Q: The target is an FMN-binding domain-containing protein from Flavobacteriaceae, possibly a single domain of it: MRAFWIIGSLIILFISCKEEPKANMPDSENTRQDLPKKEGLSAVQKEIVSFADSTFSHNSDMNTLFVFKKIDDQGTITDIDMNEGIRLYKELIKSNTVDALPIFEVKNTDTAILSIRGKGFGGAIWAKVLIDRKTLEIKNIEFDHKSETYGYGSAMTQRTFEDQFVGSKIDLEYHSFTLQQNIEKRIDDGVIIDGISGATMTSAAAVQMVNLGLQKYKGYLANDR

The starting design is a 63-residue minibinder: DIIKQIIFDMMMTLLPVMQDVNDAINELEDSDGSEDDRRQLRRARRLLRAIGRILRALEDALQ

This is the structural model for those sequences.
Amino acid sequence: MRAFWIIGSLIILFISCKEEPKANMPDSENTRQDLPKKEGLSAVQKEIVSFADSTFSHNSDMNTLFVFKKIDDQGTITDIDMNEGIRLYKELIKSNTVDALPIFEVKNTDTAILSIRGKGFGGAIWAKVLIDRKTLEIKNIEFDHKSETYGYGSAMTQRTFEDQFVGSKIDLEYHSFTLQQNIEKRIDDGVIIDGISGATMTSAAAVQMVNLGLQKYKGYLANDR
Amino acid sequence: DIIKQIIFDMMMTLLPVMQDVNDAINELEDSDGSEDDRRQLRRARRLLRAIGRILRALEDALQ
Repeated sequence: MRAFWIIGSLIILFISCKEEPKANMPDSENTRQDLPKKEGLSAVQKEIVSFADSTFSHNSDMNTLFVFKKIDDQGTITDIDMNEGIRLYKELIKSNTVDALPIFEVKNTDTAILSIRGKGFGGAIWAKVLIDRKTLEIKNIEFDHKSETYGYGSAMTQRTFEDQFVGSKIDLEYHSFTLQQNIEKRIDDGVIIDGISGATMTSAAAVQMVNLGLQKYKGYLANDR
Repeated sequence: DIIKQIIFDMMMTLLPVMQDVNDAINELEDSDGSEDDRRQLRRARRLLRAIGRILRALEDALQ
């Protein structure tokens, strides 16, 4: 609580350096268009197929494996084609201002791939979440990050951190996960996540992203959409 | 213990600050590159580095 005063002073210093705060803009690196465009489709396809199920052939046509949907900010769910689903996935990675979130339902299963984005310590973070729609259980999760100035982001992509979320049933109304390092806020209702040693803020940002990001899919995951 | 919780609380207060500083840096990097914007970018980057040093010290204190 007393640390709150010291950090508040740092904010005042930054604000006094700039007269006109602007609205948050997309990550400029993601919008520069320096990268070759066509090569990402094949790599993204293999990434998504492999994440859904390790037994899937990476050469499989995604149209045979998935049903593609989106959810908008009003909770409306719309069927879409593969190209639009991949476009939304790529846009979510590049920008925090997308008009809809992609959903890749795995055919003949109760699972779907949901995509979430957050702000890490040094830049954007995002994740793919394989979730069972009936049980609300996380079946798999993979974190990723924009290159961070202080090198903390790579720790959250290790399986030892990611596996702590697997098997947990999410809560659409409350926080599903709590960081163990938050001694005062550890709540019996949430699943406790051991933070990454030496990367407490990265761990907190990842937990925050999972808690808040999955709630954006509430209209899809709830029984009474 | 109480001291570790205080340190954790300090770090968690800084997280949204760091996120806001990064957002401001990204905005300034996308601007027209006026001399005023370049000056503010250098200041924002110095602030980010200073806060980073503080956070490293706090992380070490958590052990």

How does it sit on the target?

A: Every complex described here is modeled, and every outcome is a prediction rather than a measurement. Two binder helices make contact. On the first, Phe8, Met11, Met12 and Leu15 cover a surface including target Leu179, Thr200, Met201, Ala204 and Ala205, while Met18, Gln19, Asn22 and Asp23 meet target Lys119 or Phe121. On the second, Leu55 rests against target Phe121 and Met201, and Glu59 hydrogen-bonds to target Gly198 and Thr200.

Q: The starting design is the incumbent, the best so far. What do p.Asp23Glu, p.Ala24Met and p.Glu59Ile do to it?

A: They bring a predicted loss. The variant has no reliable placement, so only the old contacts offer clues. Isoleucine cannot make the side-chain hydrogen bonds of binder Glu59, and lengthening Asp23 may disturb its salt bridge to target Lys119. Binder Ala24 has no stable contact to lose. No single change can be blamed.

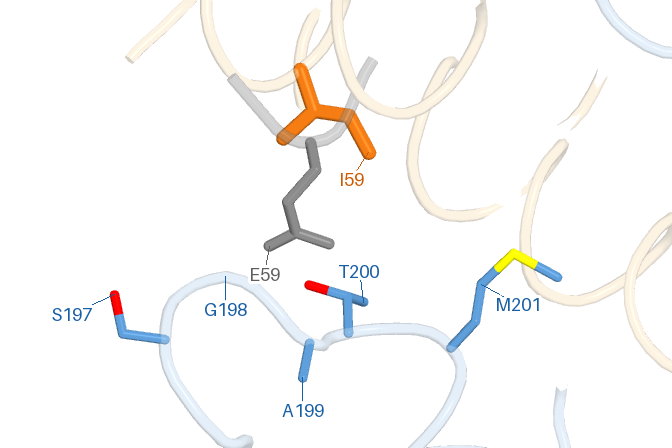
The change p.Glu59Ile is overlaid on the earlier pose, with the old side chain gray, the new one orange and target Ser197 through Met201 blue. Each close-up shows one of several predicted models, with close polar atoms joined by dashes; a bond that most other predictions lack is treated as absent in the text.

Q: What about p.Leu15Phe, p.Asn22Asp and p.Glu59Arg?

A: This is also a predicted loss, with no dependable pose. Binder Glu59 sits where a target loop enters a helix, a setting that often suits negative charge, so arginine is probably a poor match. The other changes could disturb binder Leu15 against target Met201 and Ala205, or binder Asn22's hydrogen bond to the target Phe121 backbone.

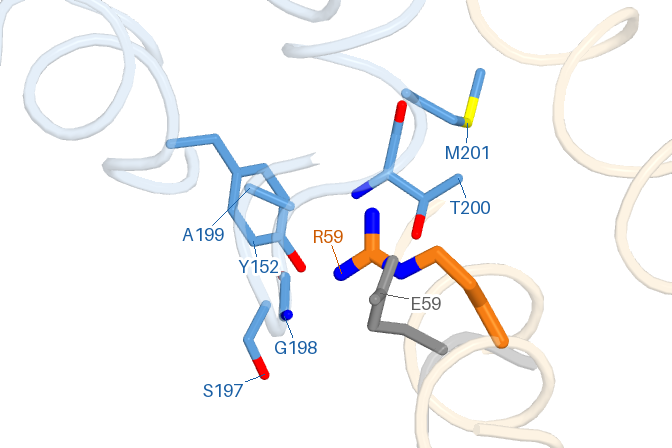
Overlaid on the earlier pose, p.Glu59Arg appears with target Tyr152 and Ser197 through Met201.

Q: How do p.Glu27Ala, p.Gln40Glu and p.Arg43Met fare?

A: The prediction is essentially level, so the incumbent stays. The pose moves, but none of these binder positions holds a lasting target contact before or after, which may explain their tolerance of altered charge.

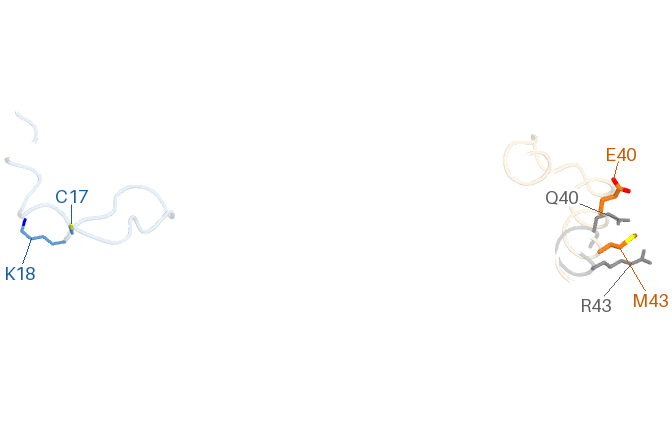
The changes p.Gln40Glu and p.Arg43Met are shown with target Cys17 and Lys18.

Q: And p.Asp9Leu, p.Leu15His and p.Leu62Ala?

A: A loss is predicted, and the binder's placement becomes uncertain. Replacing binder Asp9 removes a negative charge near target Glu184, but the other changes may outweigh any relief. Histidine brings polarity to the greasy patch at target Met201 and Ala205, and alanine has less reach toward target Thr200 than binder Leu62.

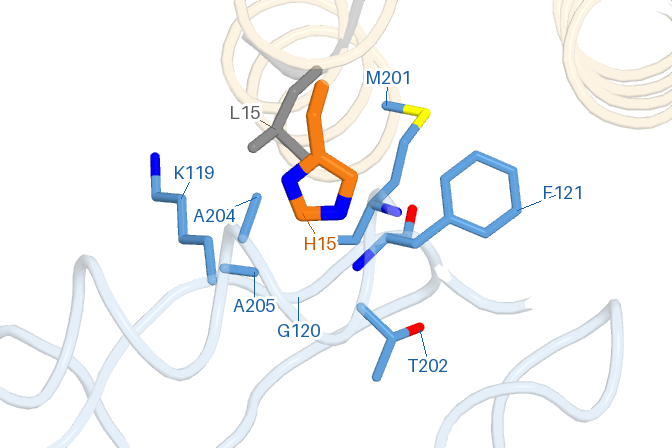
Laid onto the earlier pose, p.Leu15His is shown with target residues including Phe121, Met201 and Ala205.

Q: What does p.Gly52Met do alone?

A: It gives a predicted loss. Binder Gly52 only grazes target Tyr150, and with methionine there no trustworthy pose emerges. Perhaps a long side chain lacks room among its present neighbors.

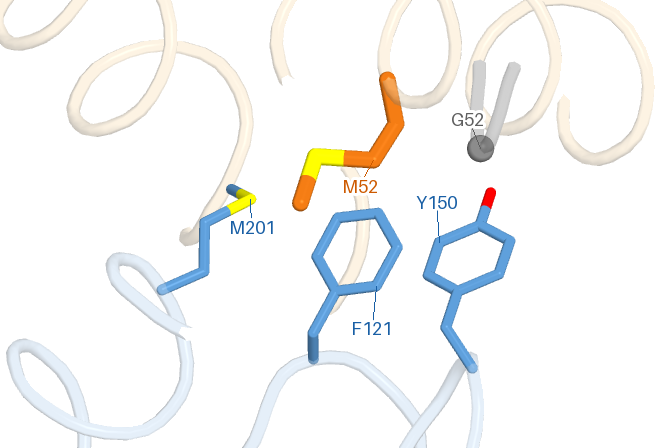
The change p.Gly52Met is drawn with target Phe121, Tyr150 and Met201.

Q: What follows from p.Leu14Val with p.Gln63Phe?

A: Another predicted loss follows. Binder Leu14 and Gln63 only brush target Met201 and Ser197, respectively, and the variant cannot be placed reliably. Such light contacts do not explain the result.

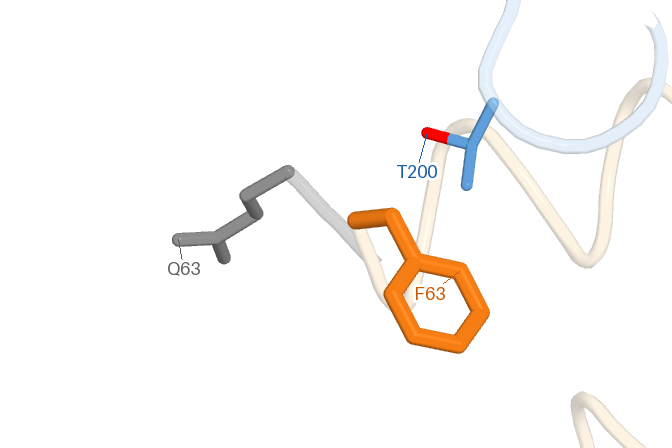
The change p.Gln63Phe appears with target Thr200.

Q: How does a round combining p.Asp30Ala, p.Gly52Met and p.Leu55Gly go?

A: It yields a predicted gain, and all three changes enter the incumbent. Binder Met52 now lies against target Phe121, Tyr150 and Tyr152, aromatic rings that suit its flexible, sulfur-bearing chain. Binder Gly55 gives up leucine's packing on target Phe121 and Met201, but in the shifted pose binder Leu15 and Leu14, respectively, pick up those partners. Binder position 30 still has no settled contact. Since methionine alone is unfavorable, a reasonable inference is that removing the leucine one helical turn away makes room for it.

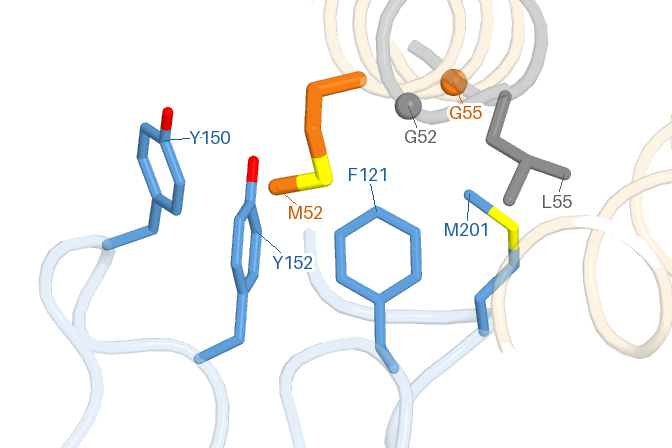
The changes p.Gly52Met and p.Leu55Gly are shown with target Phe121, Tyr150, Tyr152 and Met201.

Q: What happens with p.Gly55Leu?

A: The predicted loss is large. Binder Gly55 only skims target Met201, yet restoring leucine leaves no credible pose. This single change shows that glycine matters in this background, and it supports the idea that binder Met52 and Leu55 compete for space.

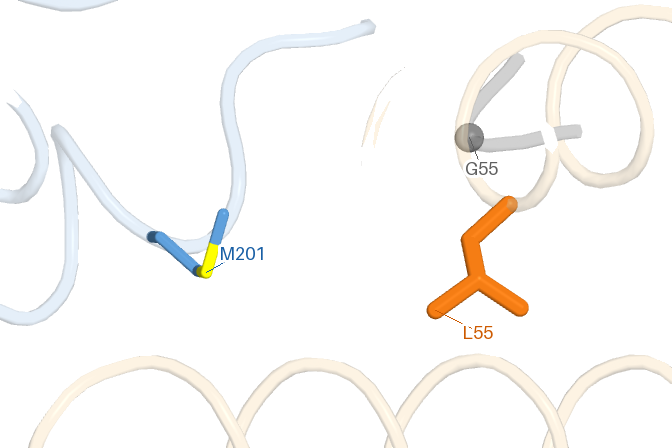
The change p.Gly55Leu is drawn with target Met201.

Q: What about p.Asp9Gly and p.Val21Ile?

A: Neither gain nor loss is predicted, so neither is kept. Glycine removes the like charge near target Glu184, while binder position 21 has no consistent contact either way. As the pose adjusts, binder Gln19 gains a hydrogen bond to target Gln208, and binder Gln5 loses its bonds to the backbone of target Ile183 and Glu184. These effects may cancel.

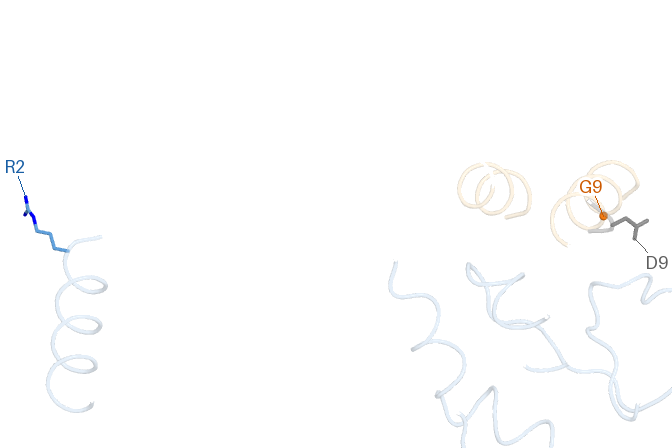
The change p.Asp9Gly is shown with target Arg2.

Q: How does p.Leu15Phe fare by itself?

A: It comes out as a predicted loss. The ring keeps leucine's contacts with target Phe121 and Ala205 and adds Gly120 and Met201. However, the pose shifts: although binder Met18 reaches target Met201, binder Leu14 leaves it, and binder Met52 leaves target Tyr152. The extra bulk seems to cost packing elsewhere.

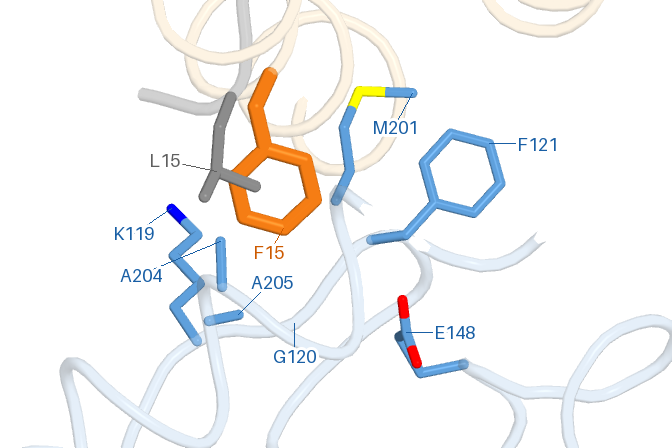
The change p.Leu15Phe appears with target residues including Gly120, Phe121, Met201 and Ala205.

Q: And p.Asp23Trp together with p.Glu59Thr?

A: That pair produces a large predicted loss, with no convincing placement. Tryptophan cannot replace binder Asp23's salt bridge to target Lys119, and threonine, short and uncharged, probably cannot reproduce binder Glu59's bonds to target Gly198 and Thr200. Either change or both could be responsible.

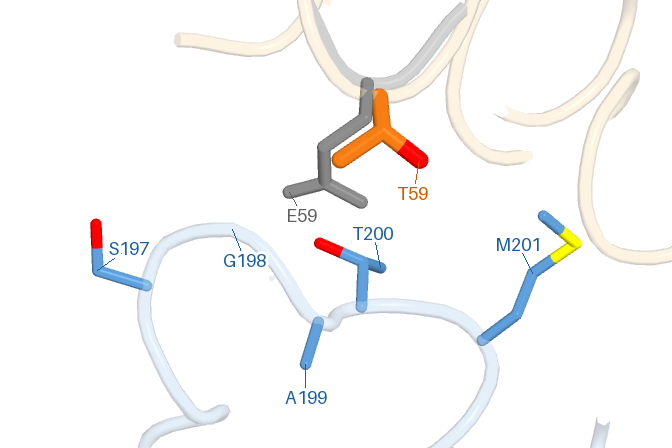
Overlaid on the earlier pose, p.Glu59Thr is shown with target Ser197 through Met201.

Q: What comes of p.Phe8Trp and p.Leu62Tyr?

A: A gain is predicted, and both are carried forward. Binder Trp8 retains contact with target Leu179, Gln181 and Thr200, exchanging Asn182 for Lys185. Binder Tyr62 trades leucine's packing on target Thr200 for a hydrogen bond to target Gln181. Elsewhere, binder Leu14 and Ile51 reach target Phe121, while binder Gln5 loses its backbone bonds to target Ile183 and Glu184. The broader ring and the new hydroxyl may both help, but their shares cannot be separated.

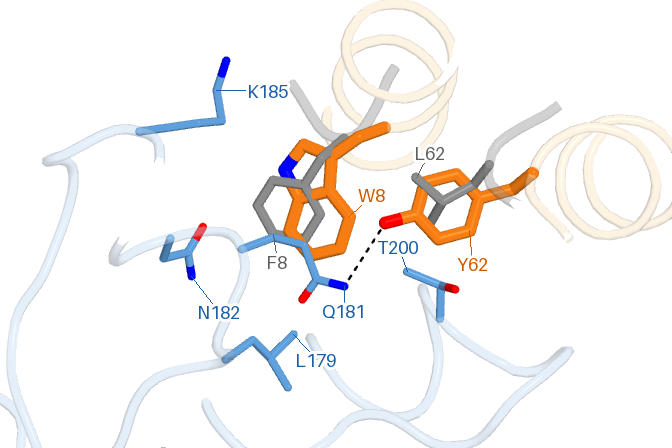
The changes p.Phe8Trp and p.Leu62Tyr are drawn with target Leu179, Gln181, Asn182, Lys185 and Thr200.

Q: What does p.Leu48Lys do?

A: It brings a predicted gain and joins the incumbent. Binder Leu48 has no regular target partner, whereas lysine's long chain ends in an amine that can donate a hydrogen bond, here to the backbone of target Gly122. That link plausibly helps. Binder Gln5 and Tyr62 also form new bonds with target Gln181, while binder Met52 loses target Tyr150.

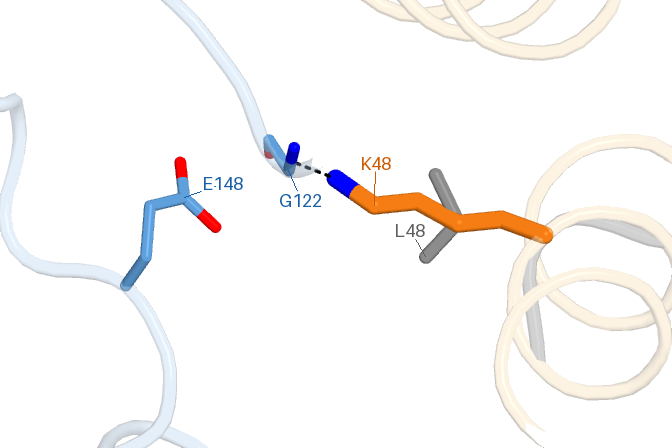
The change p.Leu48Lys appears with target Gly122 and Glu148, with the old binder laid onto the new pose.

Q: How about p.Gln5Leu?

A: The prediction hardly moves, and the incumbent keeps glutamine. Leucine gives up the hydrogen bond to target Gln181 for a glancing contact, and in the shifted pose binder Tyr62 loses its bond to that residue's backbone. These bonds appear dispensable.

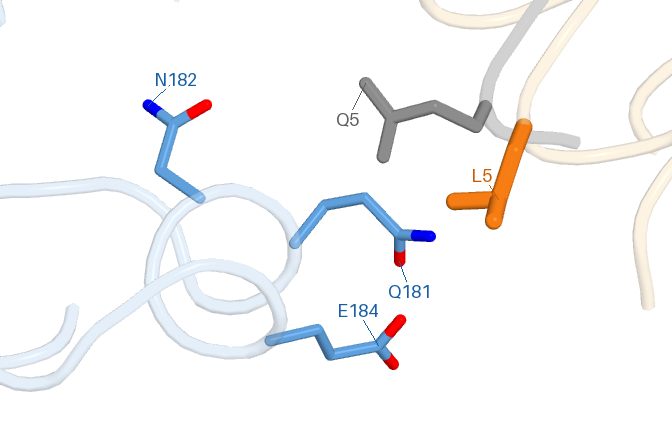
The change p.Gln5Leu is shown with target Gln181, Asn182 and Glu184.

Q: And p.Glu59Asp?

A: It is predicted to be roughly neutral, so binder Glu59 stays. Aspartate still hydrogen-bonds to the side chain and backbone of target Thr200, while another backbone bond moves from target Met201 to Ala199. The carboxylate seems to matter more than the length of the chain carrying it.

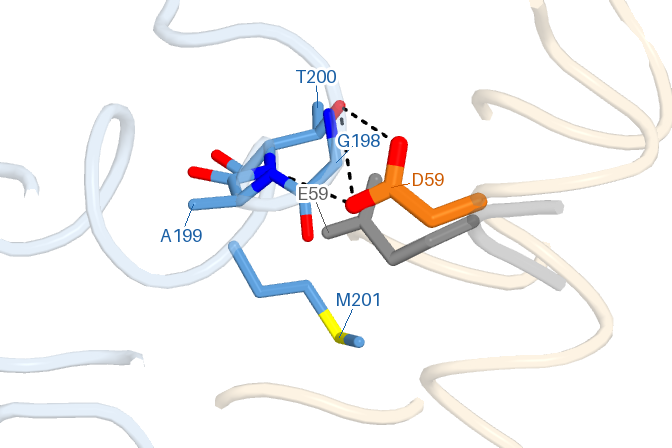
The change p.Glu59Asp is drawn with target Gly198, Ala199, Thr200 and Met201.

Q: Which design ranks best overall?

A: The one carrying p.Phe8Trp, p.Asp30Ala, p.Leu48Lys, p.Gly52Met, p.Leu55Gly and p.Leu62Tyr. It shows a large predicted gain over the start, with a confidently modeled interface. Its sequence is: DIIKQIIWDMMMTLLPVMQDVNDAINELEASDGSEDDRRQLRRARRLKRAIMRIGRALEDAYQ

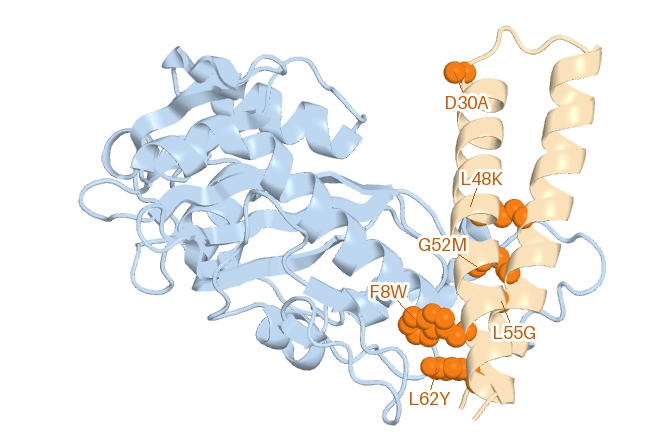
The whole final complex shows the target in pale blue and the binder in pale orange, with side chains that differ from the start as orange spheres.

Q: What does this target want from a binder?

A: The predictions favor a hydrophobic face over target Phe121, Met201, Ala204 and Ala205, built from binder Met11, Met12, Leu14, Leu15, Met18 and Ile51. They favor binder Met52 against target Phe121 and Tyr152 when accompanied by tiny Gly55, and the binder's aromatic pair Trp8 and Tyr62 around target Gln181.

Among polar contacts, they favor a carboxylate at binder position 59 beside target Thr200, and lysine at 48 reaching the target Gly122 backbone. The best design also keeps binder Gln19, Asn22 and Asp23 along target Lys119 and Phe121, though none is tested alone.

They argue against binder Leu55 alongside Met52, against an aromatic ring at 15 and, less certainly because other changes always accompany it, against losing the acid at 59.